Single swaps in a nanobody modelled against a phosphohexomutase domain protein

The target was an alpha-D-phosphohexomutase C-terminal domain-containing protein from Eubacteriales.

Target sequence: MTEVILEKKQPLSKLAEPVHIYPQVLENIRVKDKRAAREDADAQNAICQVEQKLGKEGRILVRESGTEPVMRVMVETVDPAICREYVDQVISIIIAKGHPEVL

Starting nanobody sequence, numbered sequentially rather than by an antibody scheme: QVQLQESGGGLVAAGGSLRLSCAASGNISSIFLMGWYRQAPGKERELVASIFFNGFTHYADSVKGRFTISRDNAKNTVYLAMASLKPEDTAVYYCAAVMLERDYDHPGYYYYYAYWGQGTQVTVSS

Predicted complex (target, then binder):
Amino acid sequence: MTEVILEKKQPLSKLAEPVHIYPQVLENIRVKDKRAAREDADAQNAICQVEQKLGKEGRILVRESGTEPVMRVMVETVDPAICREYVDQVISIIIAKGHPEVL
Amino acid sequence: QVQLQESGGGLVAAGGSLRLSCAASGNISSIFLMGWYRQAPGKERELVASIFFNGFTHYADSVKGRFTISRDNAKNTVYLAMASLKPEDTAVYYCAAVMLERDYDHPGYYYYYAYWGQGTQVTVSS
């Protein structure tokens, strides 16, 4: 394995890159129609803005559950307060657009 | 229950201004988001502007730079200042308040309630 890695111009140190452990915040939102929520242009724009603000220092994952009518919003970055702020920014748009399931 | 009382609609010439108000009363301690929506004849209701409990605002692209949403927490009232009005802004404007309830059986999950005002007509003449 090591010899094959060296021949591919990938040193062993690069393949064992450091694992960054950042705080994260995850929220689950019950929605009426998870495809409509995922495809909402305003929600997509909000996610894109958060990605741009995070840059290389974090990530955002927004995905629908495969089995439940749920959208999951997760932000991971260096500061848990920033995680909460950005998650709230995205979910506020999803809520405002009327996607949440009404009881 | 939450009651929403809208005011400030009316007839205005193109280029004019209006300020809509939405006063919330009742069990208002859990209002998570308030927003303004509009419905023109033959069209679906669309989001105009919203304000989240922590102050985040969002605007539809069609109103950015012309409309401003704001909140007076002491009066539990949300405002929509509308400037540079166009005939295309003609619609019934609705206030909505979105409440949040945690799902007791599934920590980290939420149910949402929406309460709507009666609507106020805004008509922009050319």

All structures were computed, and the binding outcomes drawn from them were predictions rather than measurements.

Step 1. S50T replaced a serine in the binder's CDR2 that only grazed target A96. Predicted binding was a regression from the parent, meaning the best design so far, and the starting sequence was retained. The variant could not be placed reliably on the target, so no contacts explained the cost of the added methyl group.

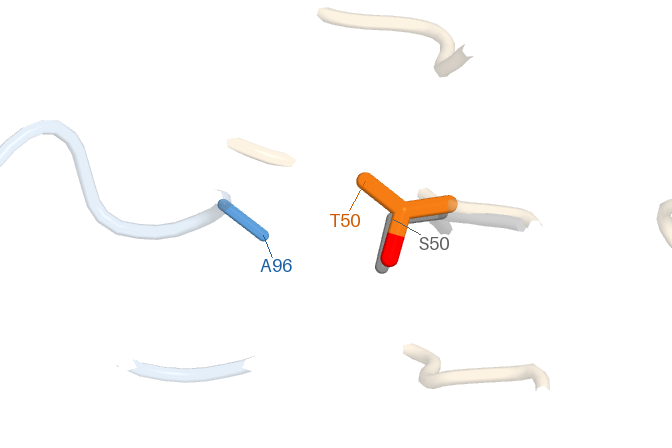
Binder swap S50T, with the old side chain in gray, the new one in orange and target A96 in blue. Each close-up shows one of several predicted models, with close polar atoms joined by dashes; only those that persist from model to model count as bonds in the text.

Step 2. Y112E put a carboxylate in place of a CDR3 tyrosine that rested against target I95 and P100. With this swap, the modelled complex seemed more loosely bound, and the parent stood. No dependable binding pose emerged. Loss of nonpolar contact may have mattered in this sequence background, but the model could not confirm it.

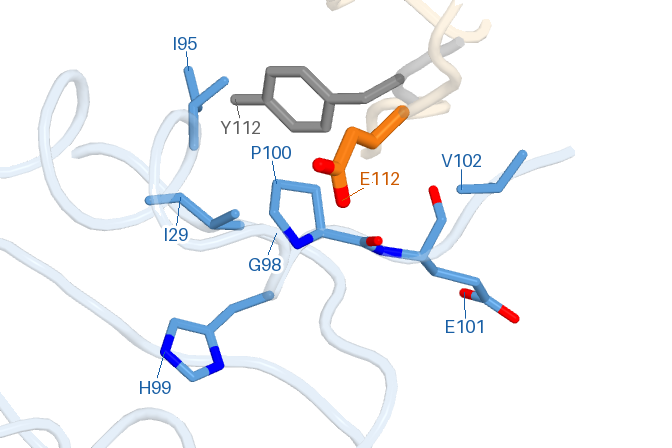
Y112E laid onto the parent's pose, near target I29, I95, P100 and V102.

Step 3. F52H changed a CDR2 phenylalanine lying against target D88 and S92. With histidine in place, the binder was predicted to outperform the parent, and the swap was carried forward. H52 touched the same residues, although binder G108 lost its backbone hydrogen bond to target N28 and binder Y110 lost its contacts with target E27. A smaller, more polar side chain probably suited the aspartate and serine better.

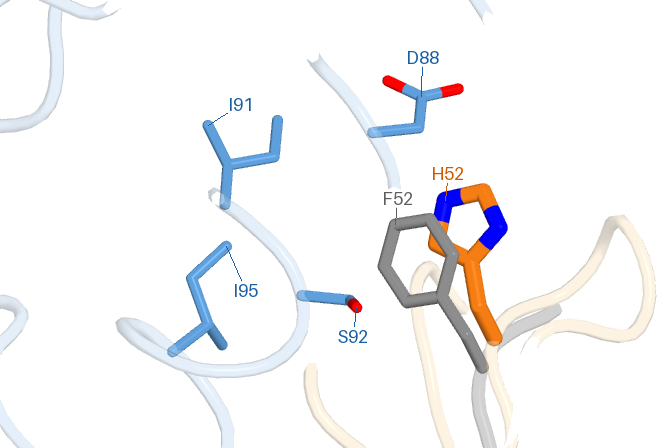
F52H beside target D88, I91, S92 and I95.

Step 4. F53Y added a hydroxyl to a CDR2 phenylalanine that had no consistent contact with the target. The prediction was an improvement on the parent, and the swap was kept. Y53 formed a hydrogen bond with target D88, suggesting that the gain came from giving this carboxylate a polar partner.

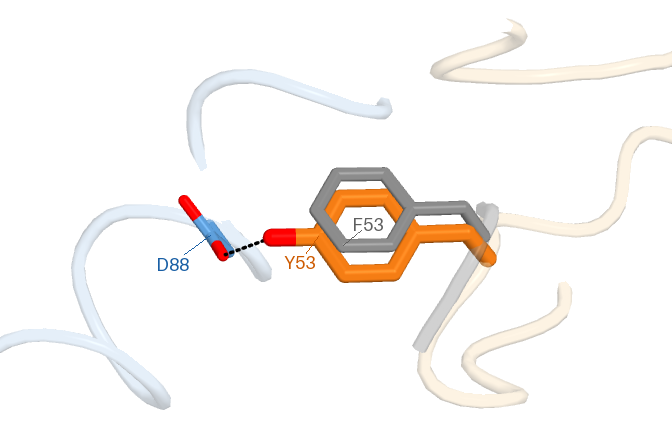
F53Y beside target D88.

Step 5. Y109T shortened a CDR3 tyrosine that lay against target N28, R30 and V70 and hydrogen-bonded to target E68 and R72. The computed complex seemed more loosely bound with threonine, so the swap was dropped. T109 touched only target R30, which lost its salt bridge to binder D103. Threonine was probably too short to span the patch.

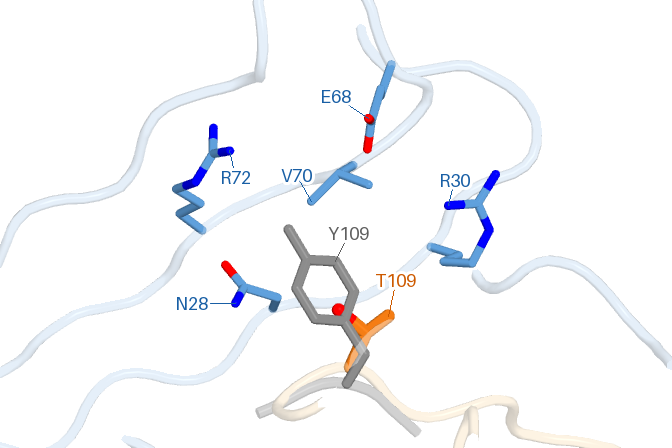
Y109T among target N28, R30, E68, V70 and R72.

Step 6. Y109L placed a branched hydrocarbon at the same binder position, where tyrosine supplied both packing and hydrogen bonds. With leucine in place, the binder was expected to underperform the parent, which was retained. L109 still reached target N28 and V70, but the R30 contact and the bonds to E68 and R72 were gone. Partial packing apparently could not replace them.

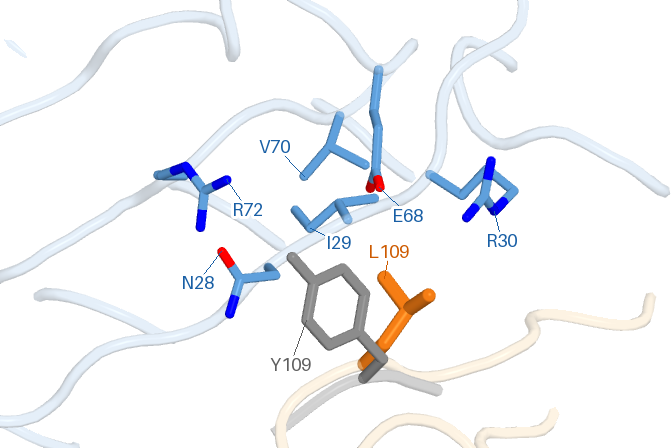
Y109L among target N28, I29, R30, E68, V70 and R72.

Step 7. Y109R introduced a positive charge where the same tyrosine lay by target R30 and R72. Modelled binding regressed from the parent, and tyrosine stayed. R109 pressed against target R30, bringing like charges together, and the salt bridge from binder D103 to R30 disappeared. Repulsion and the loss of this parent's polar contacts may both have contributed.

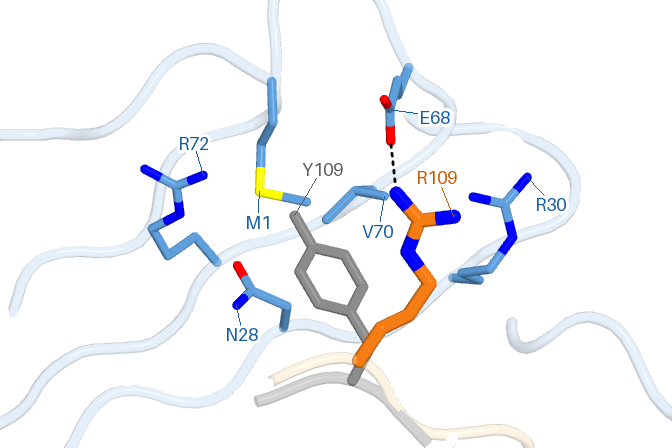
Y109R with target N28, R30, E68, V70 and R72.

Step 8. Y112E was made in the parent carrying H52 and Y53, where the tyrosine touched target I29, I95 and P100 and shared a backbone hydrogen bond with target L103. With this swap, the predicted complex seemed more tightly bound, and the variant became the parent. E112 hydrogen-bonded to the backbone of target R30 and lay against target P100 and V102. Binder V98 and L100 gained contacts with target L103 and I95, respectively, and binder G108 regained its bond to target N28, while binder Y111 and Y113 left L103. The loop appeared to have reseated, and the contrast with step 2 suggested that the benefit depended on the CDR2 swaps.

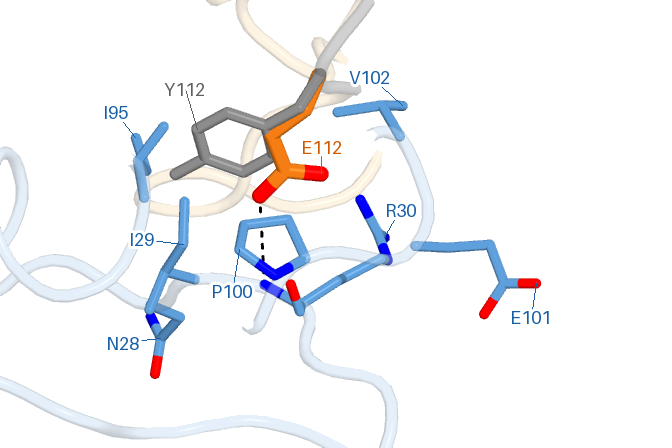
Y112E among target N28, I29, R30, I95, P100 and V102.

Step 9. H52N removed the CDR2 ring that rested on target D88 and S92. With asparagine in place, the binder outperformed the parent in the prediction, and the swap was adopted. N52 hydrogen-bonded to target S92, while binder Y53 settled against target D88 and binder F56 against S92. A compact polar group probably satisfied the serine hydroxyl while letting neighbouring rings approach.

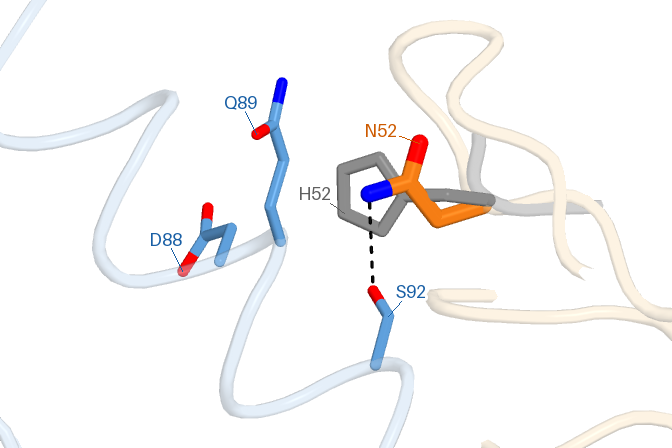
H52N beside target D88, Q89 and S92.

Step 10. Y109F removed the hydroxyl from a binder tyrosine that now touched target N28 and hydrogen-bonded to target E68. Predicted binding showed essentially no change from the parent, which stayed in use. F109 lay across target N28, R30 and V70, and this broader packing may have offset the missing hydrogen bond.

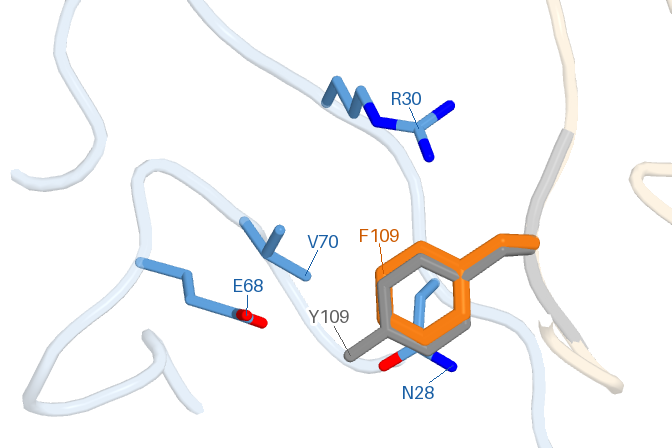
Y109F among target N28, R30, E68 and V70.

Step 11. D103P replaced a CDR3 aspartate that by now only brushed target R30. The modelled complex seemed about as tightly bound with proline, and the swap was not kept. P103 had no lasting target contact. Among other shifts, binder R102 gained a salt bridge to target D88, while binder Y110 lost hydrogen bonds to target E27 and R30. The gains and losses plausibly cancelled.

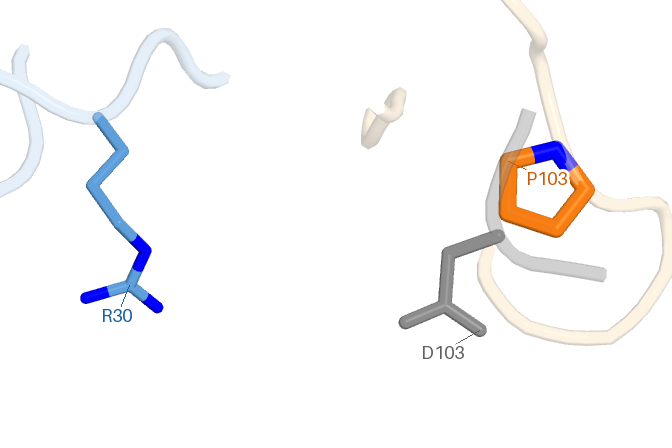
D103P near target R30.

Step 12. F56E put an acid in place of a CDR2 ring covering Q89, S92 and I93 on a target helix. With glutamate there, the binder was predicted to underperform the parent, and phenylalanine was retained. Of those contacts E56 kept only Q89, and it sat near target E85. Binder L33 also shifted from target I95 to S92. Lost nonpolar packing and repulsion between carboxylates were the likely costs.

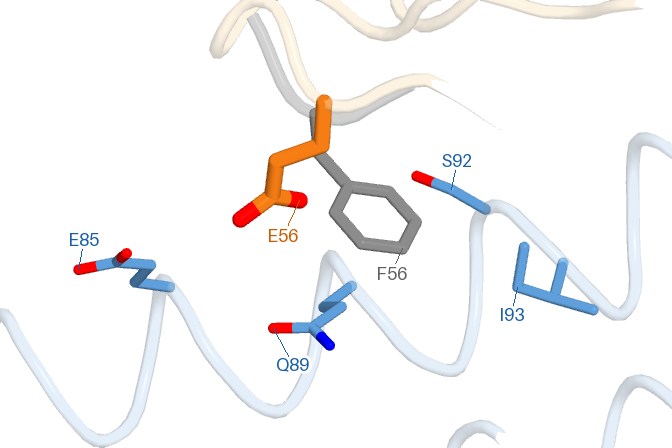
F56E beside target E85, Q89, S92 and I93.

Step 13. R102L neutralized a CDR3 arginine that formed a salt bridge with target E27 but also lay near the positive target R84. Computed binding was effectively unchanged, and the parent stood. L102 made no persistent target contact, so an attraction and a repulsion may have been removed together at little net cost.

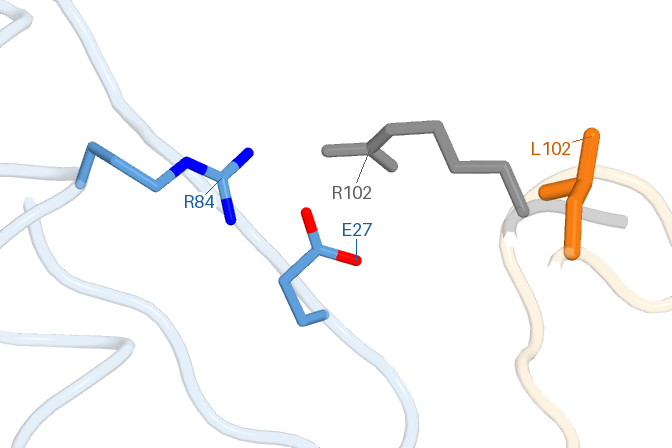
R102L near target E27 and R84.

Step 14. E112G deleted the binder side chain that touched target I29 and V102 and hydrogen-bonded to the backbone of target R30. With glycine, the predicted complex seemed more loosely bound, and glutamate stayed. G112 made a backbone hydrogen bond to target E101. Despite some gains elsewhere, binder Y110 lost its bonds to target E27 and R30, and binder V98 left target L103. Glutamate probably held the loop in an arrangement that flexible glycine could not sustain.

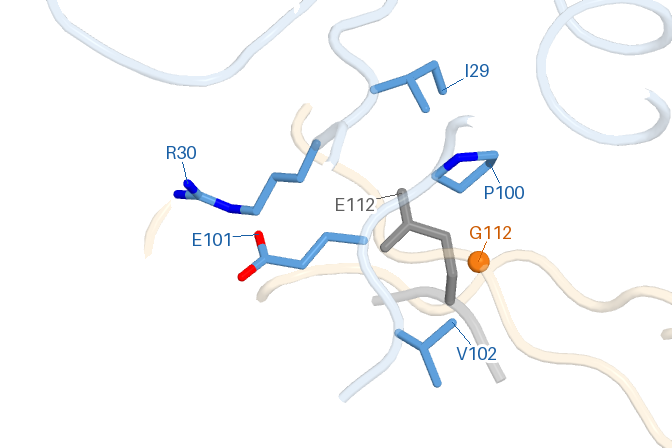
E112G among target I29, R30, P100, E101 and V102.

Step 15. Y109R was repeated in the parent carrying N52 and E112, where the tyrosine contacted target N28 and E68. With arginine in place, the binder roughly matched the parent in predicted binding and was not taken forward. R109 again approached target R30 but now formed a salt bridge with target E68. That pairing, and having no salt bridge from binder D103 left to lose, may explain the difference from step 7.

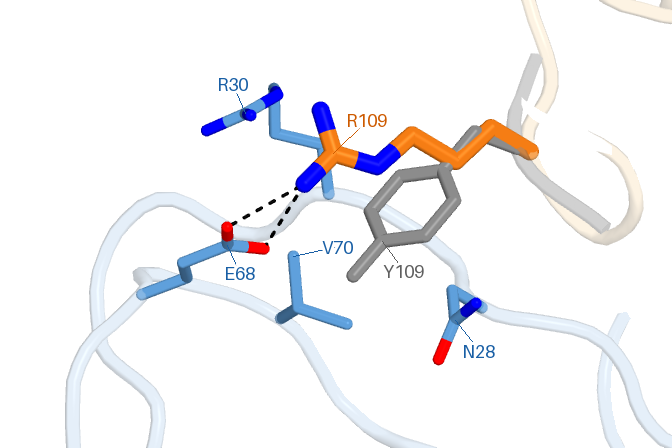
Y109R among target N28, R30, E68 and V70.

Step 16. R102P put proline in place of the binder arginine paired with target E27 and close to target R84. The prediction showed no real change from the parent, which was retained. Like leucine, proline found no steady partner on the target, again suggesting that this side chain contributed little overall.

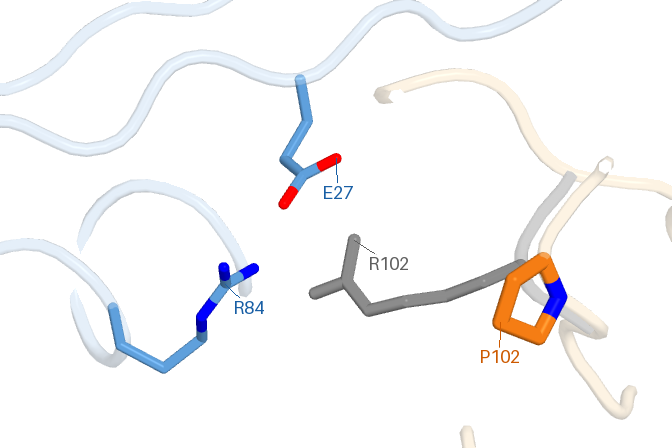
R102P near target E27 and R84.

Step 17. A114V enlarged a CDR3 alanine that sat against target V102. The computed complex seemed more loosely bound with this swap, and alanine was kept. V114 made no regular target contact. Binder Y111 and E112 gained contacts with target L103 as binder V98 lost its own, and binder L33 left target A96. The branched side chain may have been too bulky for the parent's loop arrangement.

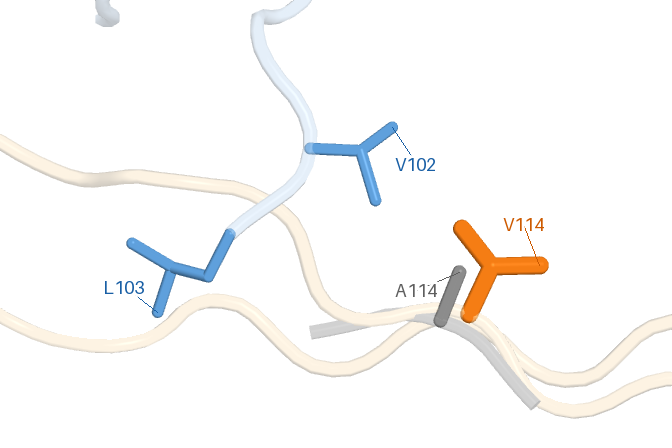
A114V beside target V102 and L103.

Step 18. Y53I replaced the CDR2 tyrosine that both leaned on and hydrogen-bonded to target D88. With isoleucine in place, the binder was expected to roughly match the parent, and tyrosine was retained. I53 scarcely reached D88, but binder N54 formed a hydrogen bond to it, possibly taking over the tyrosine's role.

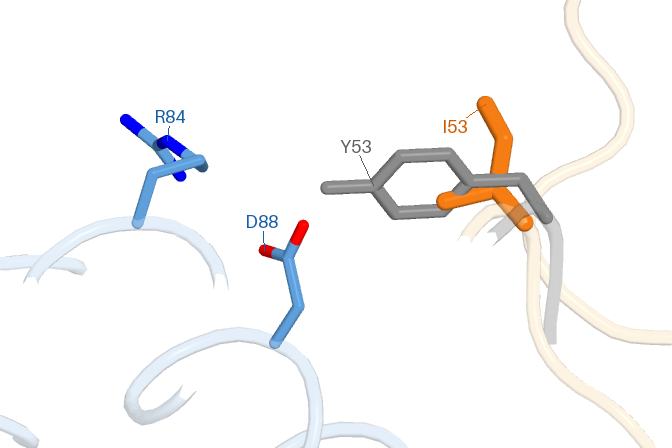
Y53I near target R84 and D88.

The best design overall was the one obtained in step 9. It carried F52N (by way of histidine), F53Y and Y112E, and its predicted binding was far better than that of the starting nanobody.

Final sequence: QVQLQESGGGLVAAGGSLRLSCAASGNISSIFLMGWYRQAPGKERELVASINYNGFTHYADSVKGRFTISRDNAKNTVYLAMASLKPEDTAVYYCAAVMLERDYDHPGYYYEYAYWGQGTQVTVSS

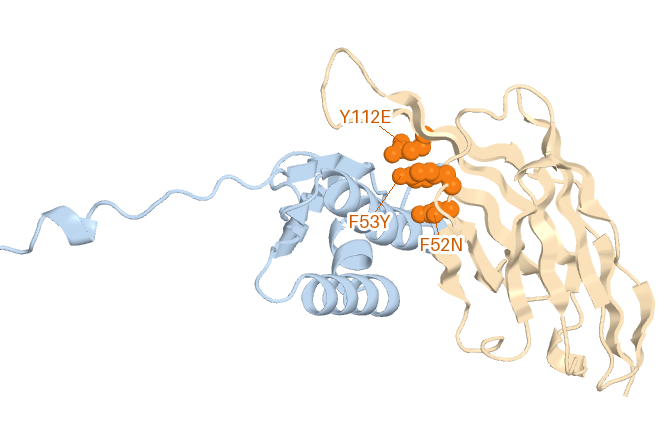
The final complex, with the target in pale blue, the binder in pale orange and the side chains changed from the start as orange spheres.

On the target helix spanning D88 to A96, the predictions favored a mix of nonpolar cover and hydrogen bonding. Binder F32, L33, L47, V98 and L100 together covered target I91, I95 and A96, and binder Y37 bonded to the A96 backbone, although none of these positions was varied. Binder position 52 did best with a small polar side chain facing target S92. Target D88 appeared to reward a hydrogen-bond donor, supplied by binder Y53 or possibly N54. Binder position 56 favored an aromatic ring over an acid near target E85, and position 50 favored serine over threonine.

Along target E27 to R30 and the target's C-terminal tail, the predictions favored a CDR3 held by hydrogen bonds from binder G108, Y110 and E112, with a small alanine at 114. Glutamate at 112 helped only after CDR2 had changed, and glycine at 112 and valine at 114 were swaps to avoid. An aromatic ring was the safest choice at binder 109, where threonine and leucine lost ground and arginine was tolerated only in the background where it paired with target E68. Binder positions 102 and 103 could each give up their charge with little predicted effect.